# Side-chain replacements in a minibinder against a Methylobacterium Tat pathway signal protein

The surface that the binder covered on this Tat pathway signal protein from Methylobacterium consisted of several strands, a short helical stretch and neighboring loops, with a mixture of nonpolar and charged side chains. All structures here were computed rather than measured, so every effect on binding should be read as a prediction.

Target sequence: MRFIGLALALACGTASGAEARHAAPPRDLECRDIRRLGDNFLLDLRIRLVFSRARHSYVRLENTGRGWQPVAERPYLAVEPTRIVLADNPSFTTYIERLTGDYYHVDRTGAGLSVWGRCALVGGLNRLF

Starting binder, 85 residues: NVVIVIFPHKKESKEPSSEEFIKGIKKLSEKAKKELLEALKELEKELEKNPDYGADIFVVDNETEKYMSDELDLESVKEAIKILE

The two are predicted to dock like this:
């Protein structure tokens, strides 16, 4: 399956000075060592997040040992100085701590899976993002 | 399979460097090179219509487990097409 997302954003978004740097998501993250919250059981799952600032979204790819597969394009909620919030709703929250790279998906319903892991920049870059 | 994601966007004022991207495309499988060529030709058309635009590109070649990402301008896209043709 191929994803070719060609989107032309016409909205003129501007950001000021130093705050603009914290408002931008990273381009591409890989999140590894995904573990079940609570007992830290290591899942056979890697996640890759490919961000588009212009679309205010990201493409999530998953790898369960048979290669990377795109799952969907989703809006992200916020990019803050200390974290990137992918989702925050009554059913769950998903966010990334920027200084540590820690990834969290926390289920709020009691019926879903909660996990945590570690994200880093793709391409051998430093872990800060 | 091959995953290619392209996000066109209005350029910042700095010039991007494509040297690492050009090196990376030579290492792709033949299938990935063919698919990338097709995607870059489509991107070239879009960037020619919008000279203030560049694009972020992300490529994953599942056969070799190689990946690459970069920010490209029209000139970098044209150079990559030349190499892949």
């Amino acid at each position: 399956m191929r994803f070719i997302g060609l989107a032309l954003a016409l909205a003129c978004g501007t950001a000021s000075g130093a705050e603009a740097r914290h408002a931008a998501p990273p381009r591409d993250l890989e999140c590894r060592d995904i573990r079940r919250l609570g007992d830290n059981f290591l899942l056979d799952l890697r996640i890759r997040l490919v961000f588009s600032r212009a679309r205010h979204s990201y493409v999530r790819l998953e790898n369960t040992g048979r290669g990377w597969q795109p799952v969907a394009e989703r809006p992200y909620l916020a990019v803050e100085p200390t974290r990137i919030v992918l989702a925050d709703n009554p059913s769950f929250t998903t966010y990334i701590e920027r200084l540590t790279g820690d990834y969290y998906h926390v289920d709020r319903t009691g019926a879903g899976l909660s996990v945590w892991g570690r994200c880093a920049l793709v391409g051998g870059l430093n872990r800060l993002f | 399979n091959v995953v290619i994601v392209i996000f066109p966007h209005k350029k910042e004022s700095k010039e991007p460097s494509s040297e690492e991207f050009i090196k990376g495309i030579k290492k792709l499988s033949e299938k990935a090179k063919k698919e990338l060529l097709e995607a870059l030709k489509e991107l070239e058309k879009e960037l020619e219509k919008n000279p203030d635009y560049g694009a972020d590109i992300f490529v994953v070649d599942n056969e070799t487990e190689k990946y690459m990402s970069d920010e490209l301008d029209l000139e970098s896209v044209k150079e990559a097409i030349k190499i892949l043709e």

Each variant was made from the best design so far, called the reference, and compared with it. Replacements were carried forward only when a variant became the reference.

## 1. I6W and F7S

Together, I6W and F7S lowered predicted affinity. In the binder's first strand, I6 had grazed target G5 and L6, while F7 had nestled against target V50, F51, S52, R55 and V59. The variant could not be placed reliably, perhaps because serine left the ring's space empty, although the bulky tryptophan may also have interfered.

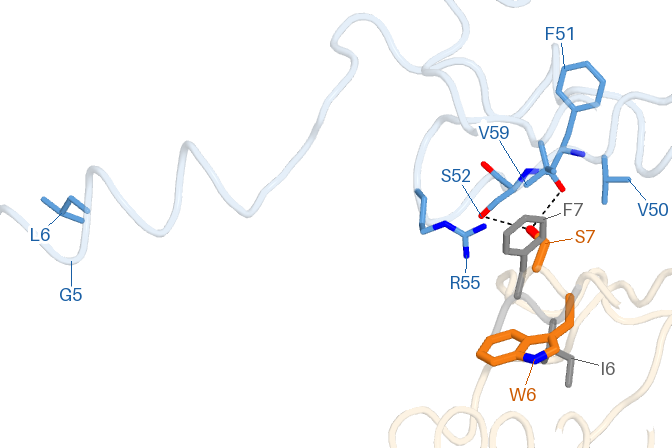
I6W and F7S are shown near target L6, V50 and V59, with old side chains gray, new ones orange and target residues blue. Only one of the repeated predictions is pictured each time, with dashes for its possible hydrogen bonds; the text follows the consensus of the predictions, so the two can differ.

## 2. E46A and Y53L

The pair E46A and Y53L was disfavored by the calculation. Binder Y53, in the second strand, had leaned on target L8, which binder E46 in the second helix only brushed. Shortening both may have uncovered that leucine, but no dependable complex emerged to confirm this.

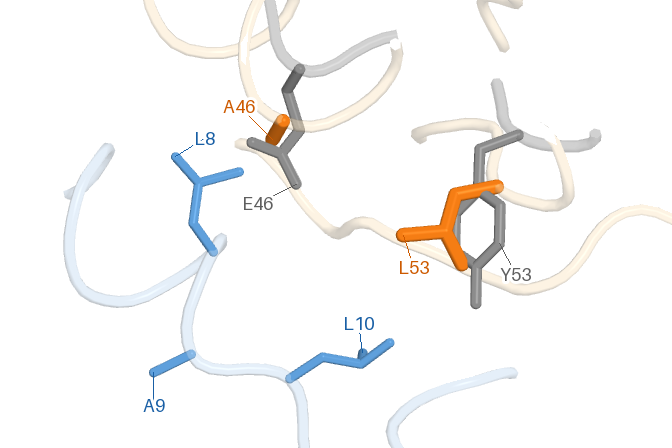
E46A and Y53L appear with target L8, A9 and L10.

## 3. Y67E and S69R

Predicted affinity was higher with Y67E and S69R, and this variant became the reference. In the binder's third strand, Y67 had lain against target R48, V122 and G123, hydrogen bonding to the G123 backbone; E67 instead formed a salt bridge with R48. Binder S69 had scarcely reached target R27 and D28, whereas R69 formed a salt bridge with D28 and a hydrogen bond to the target F51 backbone.

Complementary charges plausibly helped, but other contacts changed too. Binder V3 met target W68, binder F7 reached target E73, and binder P8 gained a backbone hydrogen bond to target R55, while binder D70 lost one to target R27.

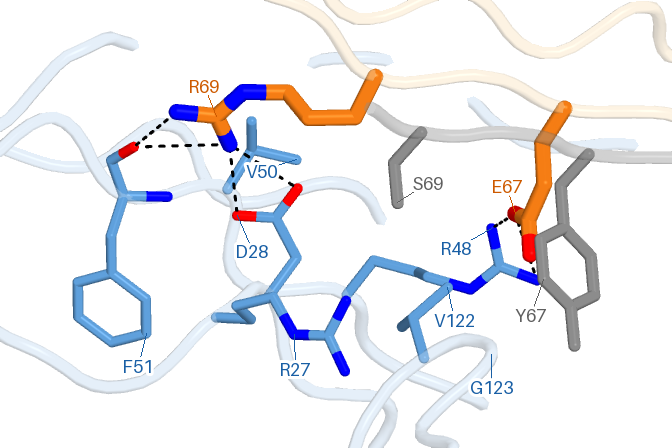
Y67E and S69R are drawn with target R27, D28, R48 and F51.

## 4. F58R and E67K

Combining F58R with E67K gave much lower predicted affinity. Binder F58, in the second strand, had covered target V50 and L61, and binder E67 had paired with target R48. No reliable arrangement was found; charge on a nonpolar patch and repulsion from R48 were both possible causes.

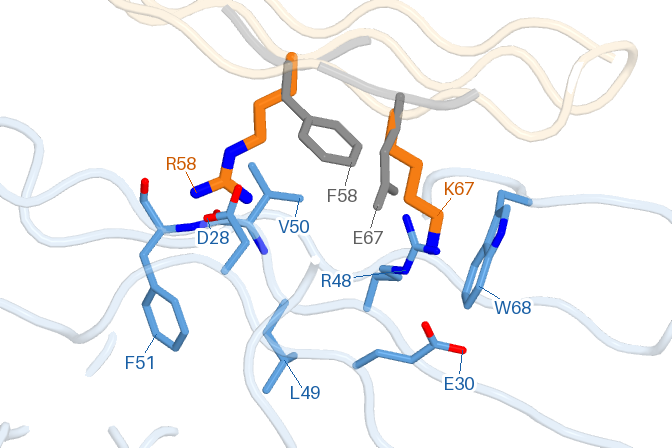
F58R and E67K are overlaid on the reference pose near target D28, R48 and V50.

## 5. F58I and R69H

The calculation disfavored F58I with R69H. Isoleucine offered less surface than phenylalanine to target V50 and L61, and the shorter, mostly neutral histidine was unlikely to preserve the salt bridge to target D28. The binder's placement was uncertain, leaving both explanations tentative.

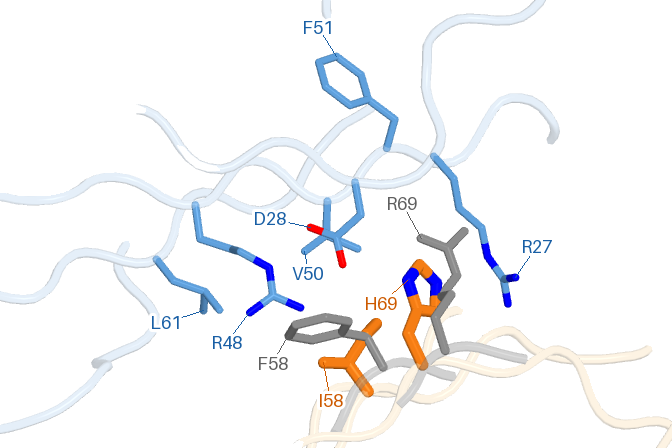
F58I and R69H appear beside target D28, V50, F51 and L61.

## 6. M68F

The single replacement M68F raised predicted affinity and was kept. Neither side chain at this third-strand position touched the target consistently. Elsewhere, binder I4 gained a backbone hydrogen bond with target G5, and binder E35 and R69 settled against target R2 and D28, respectively. The effect was presumably indirect, perhaps through packing within the binder.

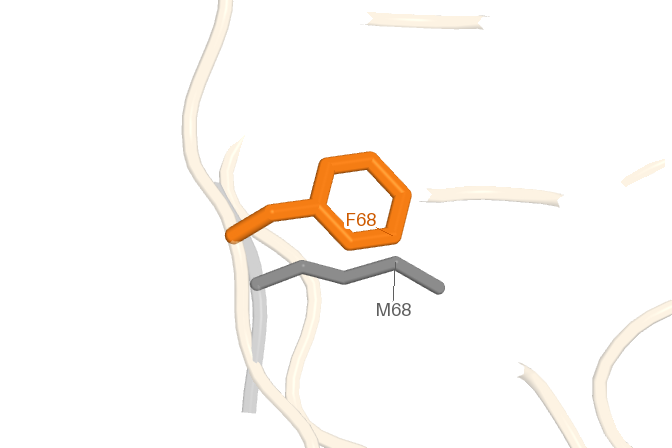
M68F is shown with no target residue close enough to draw.

## 7. K10N and N62V

With K10N and N62V, predicted affinity fell. Binder position 10, in the first strand, made no lasting contact in either form. Binder loop residue N62 had touched target G67 and W68 and hydrogen bonded to the W68 backbone. Valine, whose side chain cannot form that bond, only skimmed them. The binder also shifted and lost its backbone bond to target G5.

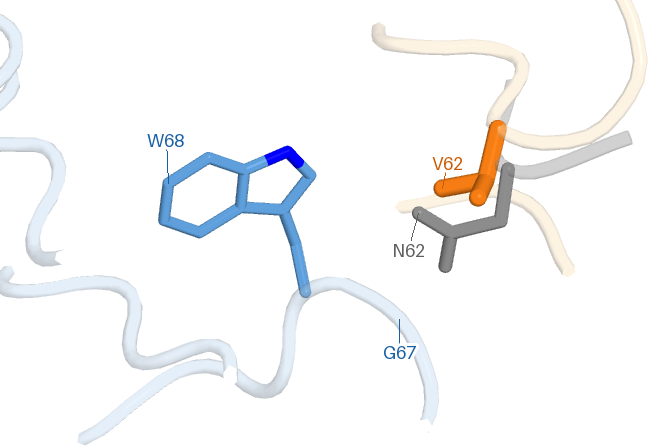
N62V is drawn beside target G67 and W68.

## 8. V60A

V60A was strongly disfavored by the calculation. Binder V60, in the second strand, had rested on target W68, and the alanine variant had no trustworthy placement. A lone methyl group was probably too small to cover the tryptophan ring.

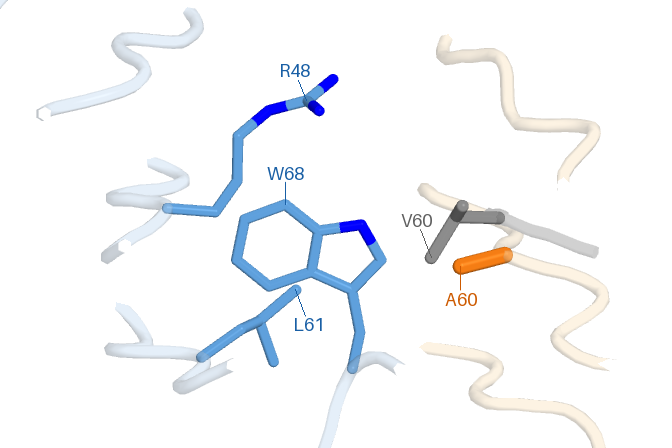
V60A appears with target R48, L61 and W68.

## 9. F7T and E12F

Predicted affinity was much lower after F7T and E12F. Binder E12 lay in a loop without persistent target contact, whereas binder F7 had filled the site bordered by target V50, R55, V59 and E73. Losing that ring was the likelier cause, though the changes were not separated and the complex could not be modeled confidently.

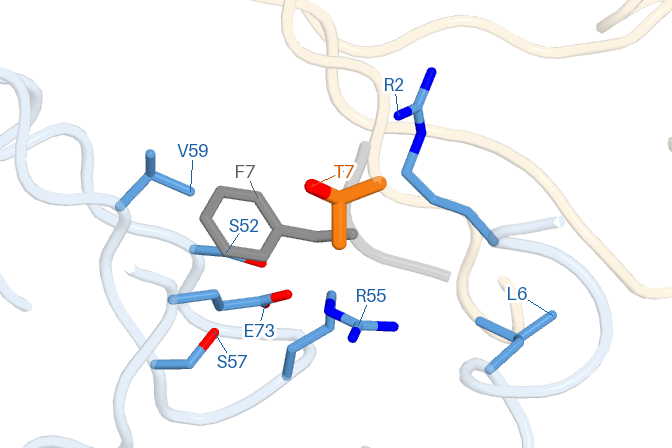
F7T is shown among target S52, R55, V59 and E73.

## 10. V2W and P8S

The variant carrying V2W and P8S was disfavored by the calculation. In the binder's first strand, V2 had brushed target R2 and F3, but tryptophan found no steady partner. Serine lost the backbone hydrogen bond from binder P8 to target R55, and the bond to target G5 also disappeared, suggesting a less securely seated strand.

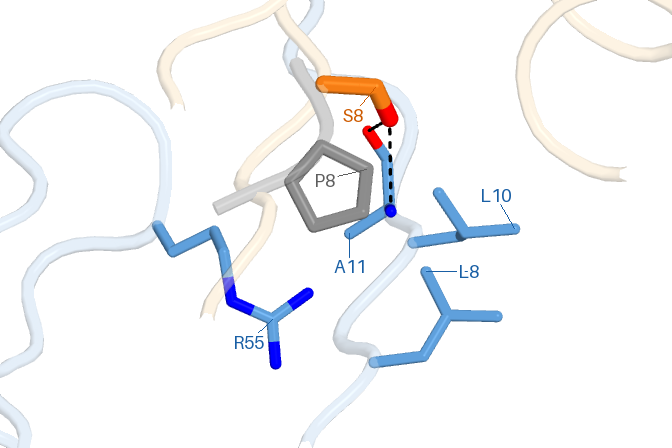
P8S appears near target L8, L10, A11 and R55.

## 11. V60D

V60D lowered predicted affinity. Aspartate exchanged valine's contact with target W68 for a salt bridge to target R48, while binder N62 lost its hydrogen bond to W68. The new charge pair apparently did not repay these losses.

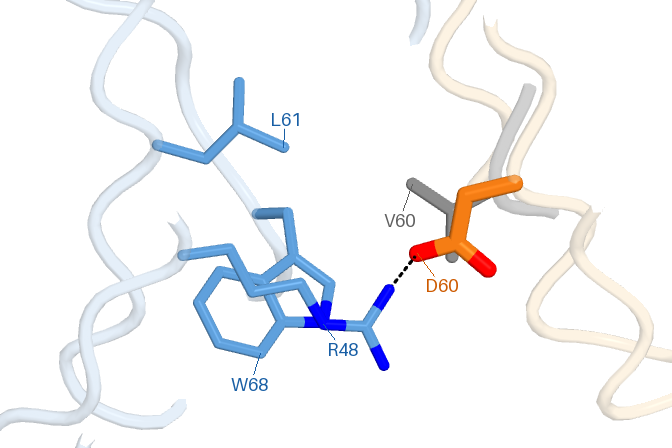
V60D is drawn with target R48, L61 and W68.

## 12. V2F and I4T

The calculation disfavored V2F combined with I4T. Neither new first-strand residue held a steady target contact, the binder moved, and the backbone hydrogen bond between binder I4 and target G5 vanished. Threonine has the same backbone groups, so the loss probably reflected altered strand placement.

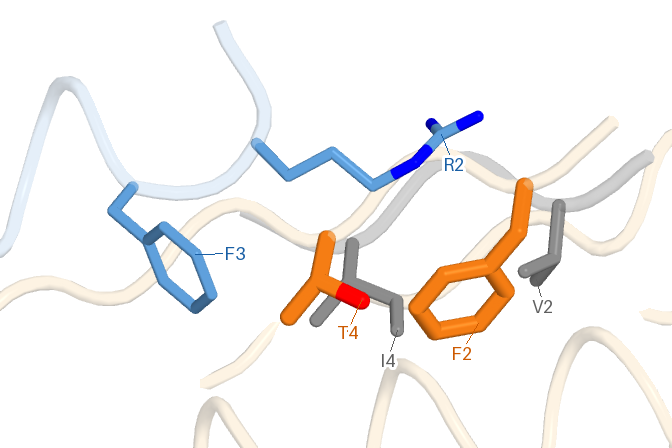
V2F and I4T appear alongside target R2 and F3.

## 13. P8I and V60L

P8I and V60L gave much higher predicted affinity, and both entered the reference. Binder I8 kept the backbone hydrogen bond to target R55 and added nonpolar contact with target L8. Binder L60 stayed against target W68, perhaps covering it more fully than valine. Either or both could explain the gain, which came despite binder R69 no longer resting on target D28.

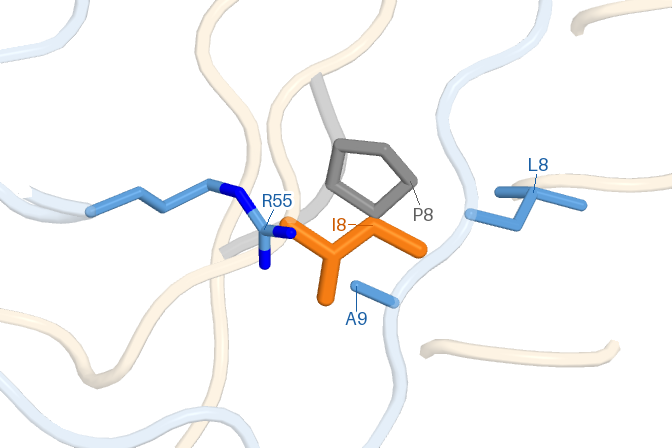
P8I is shown with target L8, A9 and R55.

## 14. F58I

On its own, F58I was strongly disfavored by the calculation. Isoleucine retained contact with target V50 but not target L61, which binder V3 also ceased to touch. The broad aromatic ring seemed necessary to span this patch; nonpolar character alone was insufficient.

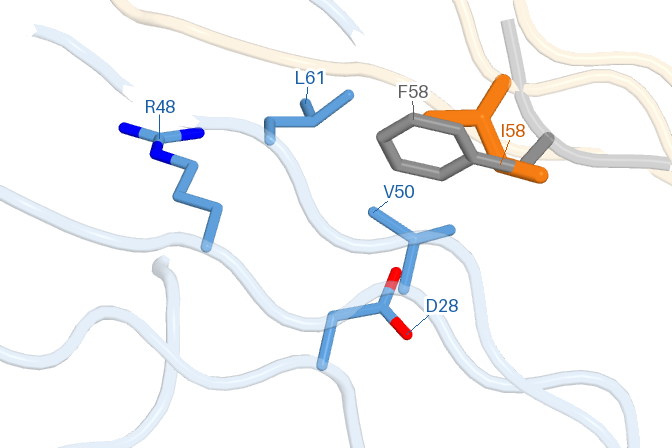
F58I appears among target D28, R48, V50 and L61.

## 15. F7H and I8V

Introducing F7H and I8V made predicted affinity much lower. Histidine hydrogen bonded to target E73 and still touched S52 and R55, but gave up V50, F51 and V59. Valine lost both the contact with target L8 and the backbone bond to R55. The added polar interaction apparently could not offset this weakened packing.

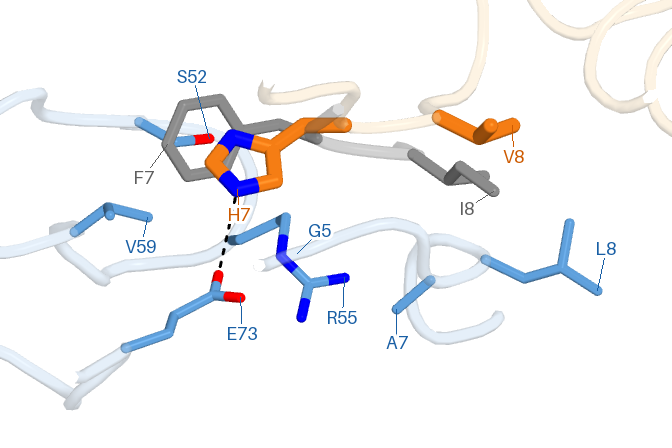
F7H and I8V are drawn with target L8, S52, R55, V59 and E73.

## 16. F7Y and K31R

F7Y with K31R was heavily disfavored by the calculation. Binder position 31, in the second helix, had no stable target contact before or after. Tyrosine hydrogen bonded to the backbones of target V50 and V59 but lost packing against V50, F51 and E73, and binder I8 lost its bond to target R55. Accommodating the hydroxyl may have displaced the ring and its neighbor.

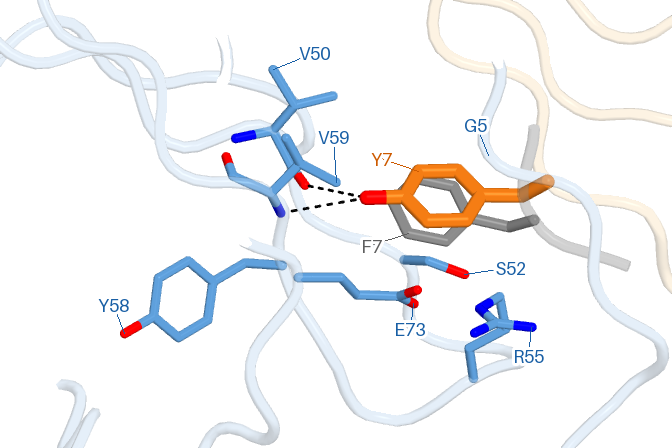
F7Y is shown near target V50, S52, R55 and V59.

## 17. V3I and N62A

Predicted affinity was lower with V3I and N62A. In the binder's first strand, I3 kept valine's contacts with target L61 and W68 but lost P70. Alanine removed the loop's contacts with target G67 and W68, including the hydrogen bond. Binder N1 took up similar interactions, seemingly without full compensation.

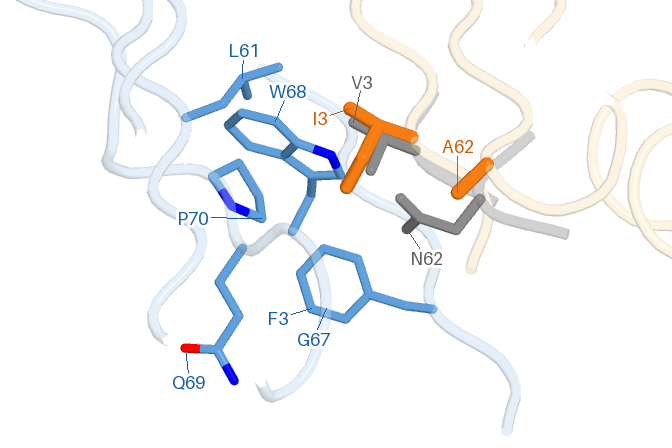
V3I and N62A appear with target L61, G67, W68 and P70.

## The resulting design

Variant 13 was the best overall, carrying P8I, V60L, Y67E, M68F and S69R. Its interface was modeled confidently, and its predicted affinity was much higher than that of the starting binder.

Final sequence: NVVIVIFIHKKESKEPSSEEFIKGIKKLSEKAKKELLEALKELEKELEKNPDYGADIFVLDNETEKEFRDELDLESVKEAIKILE

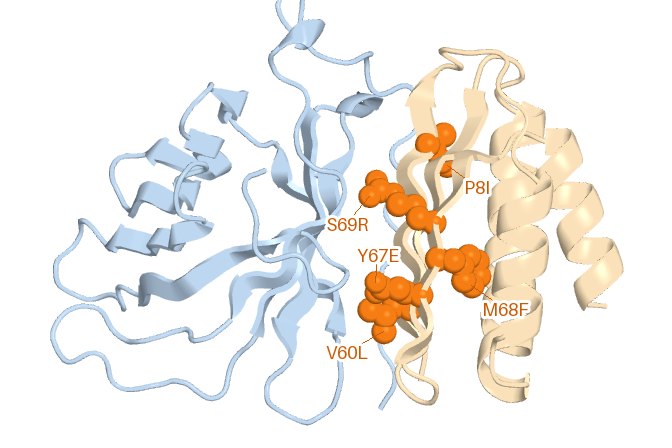
The whole complex is shown with the target pale blue, the binder pale orange and side chains differing from the start as orange spheres.

## What this target wants from a binder

The predictions favored a nonpolar center, with binder F7 against target V50, F51 and V59, and binder F58 spanning target V50 and L61. Aliphatic I8 and L60, favored as a pair, covered target L8 and W68. Around these, the preferred binder had E67 opposite target R48, and R69 and N62 hydrogen bonding to the target backbone. Binder F68 seemed to help indirectly.

The calculations argued against smaller or more polar residues at binder position 7, loss of the ring at 58, alanine or aspartate at 60, and nonpolar replacements at 62, although the evidence at 7 and 62 came only from paired changes. Variants that gained a hydrogen bond or salt bridge while giving up central nonpolar packing were consistently disfavored.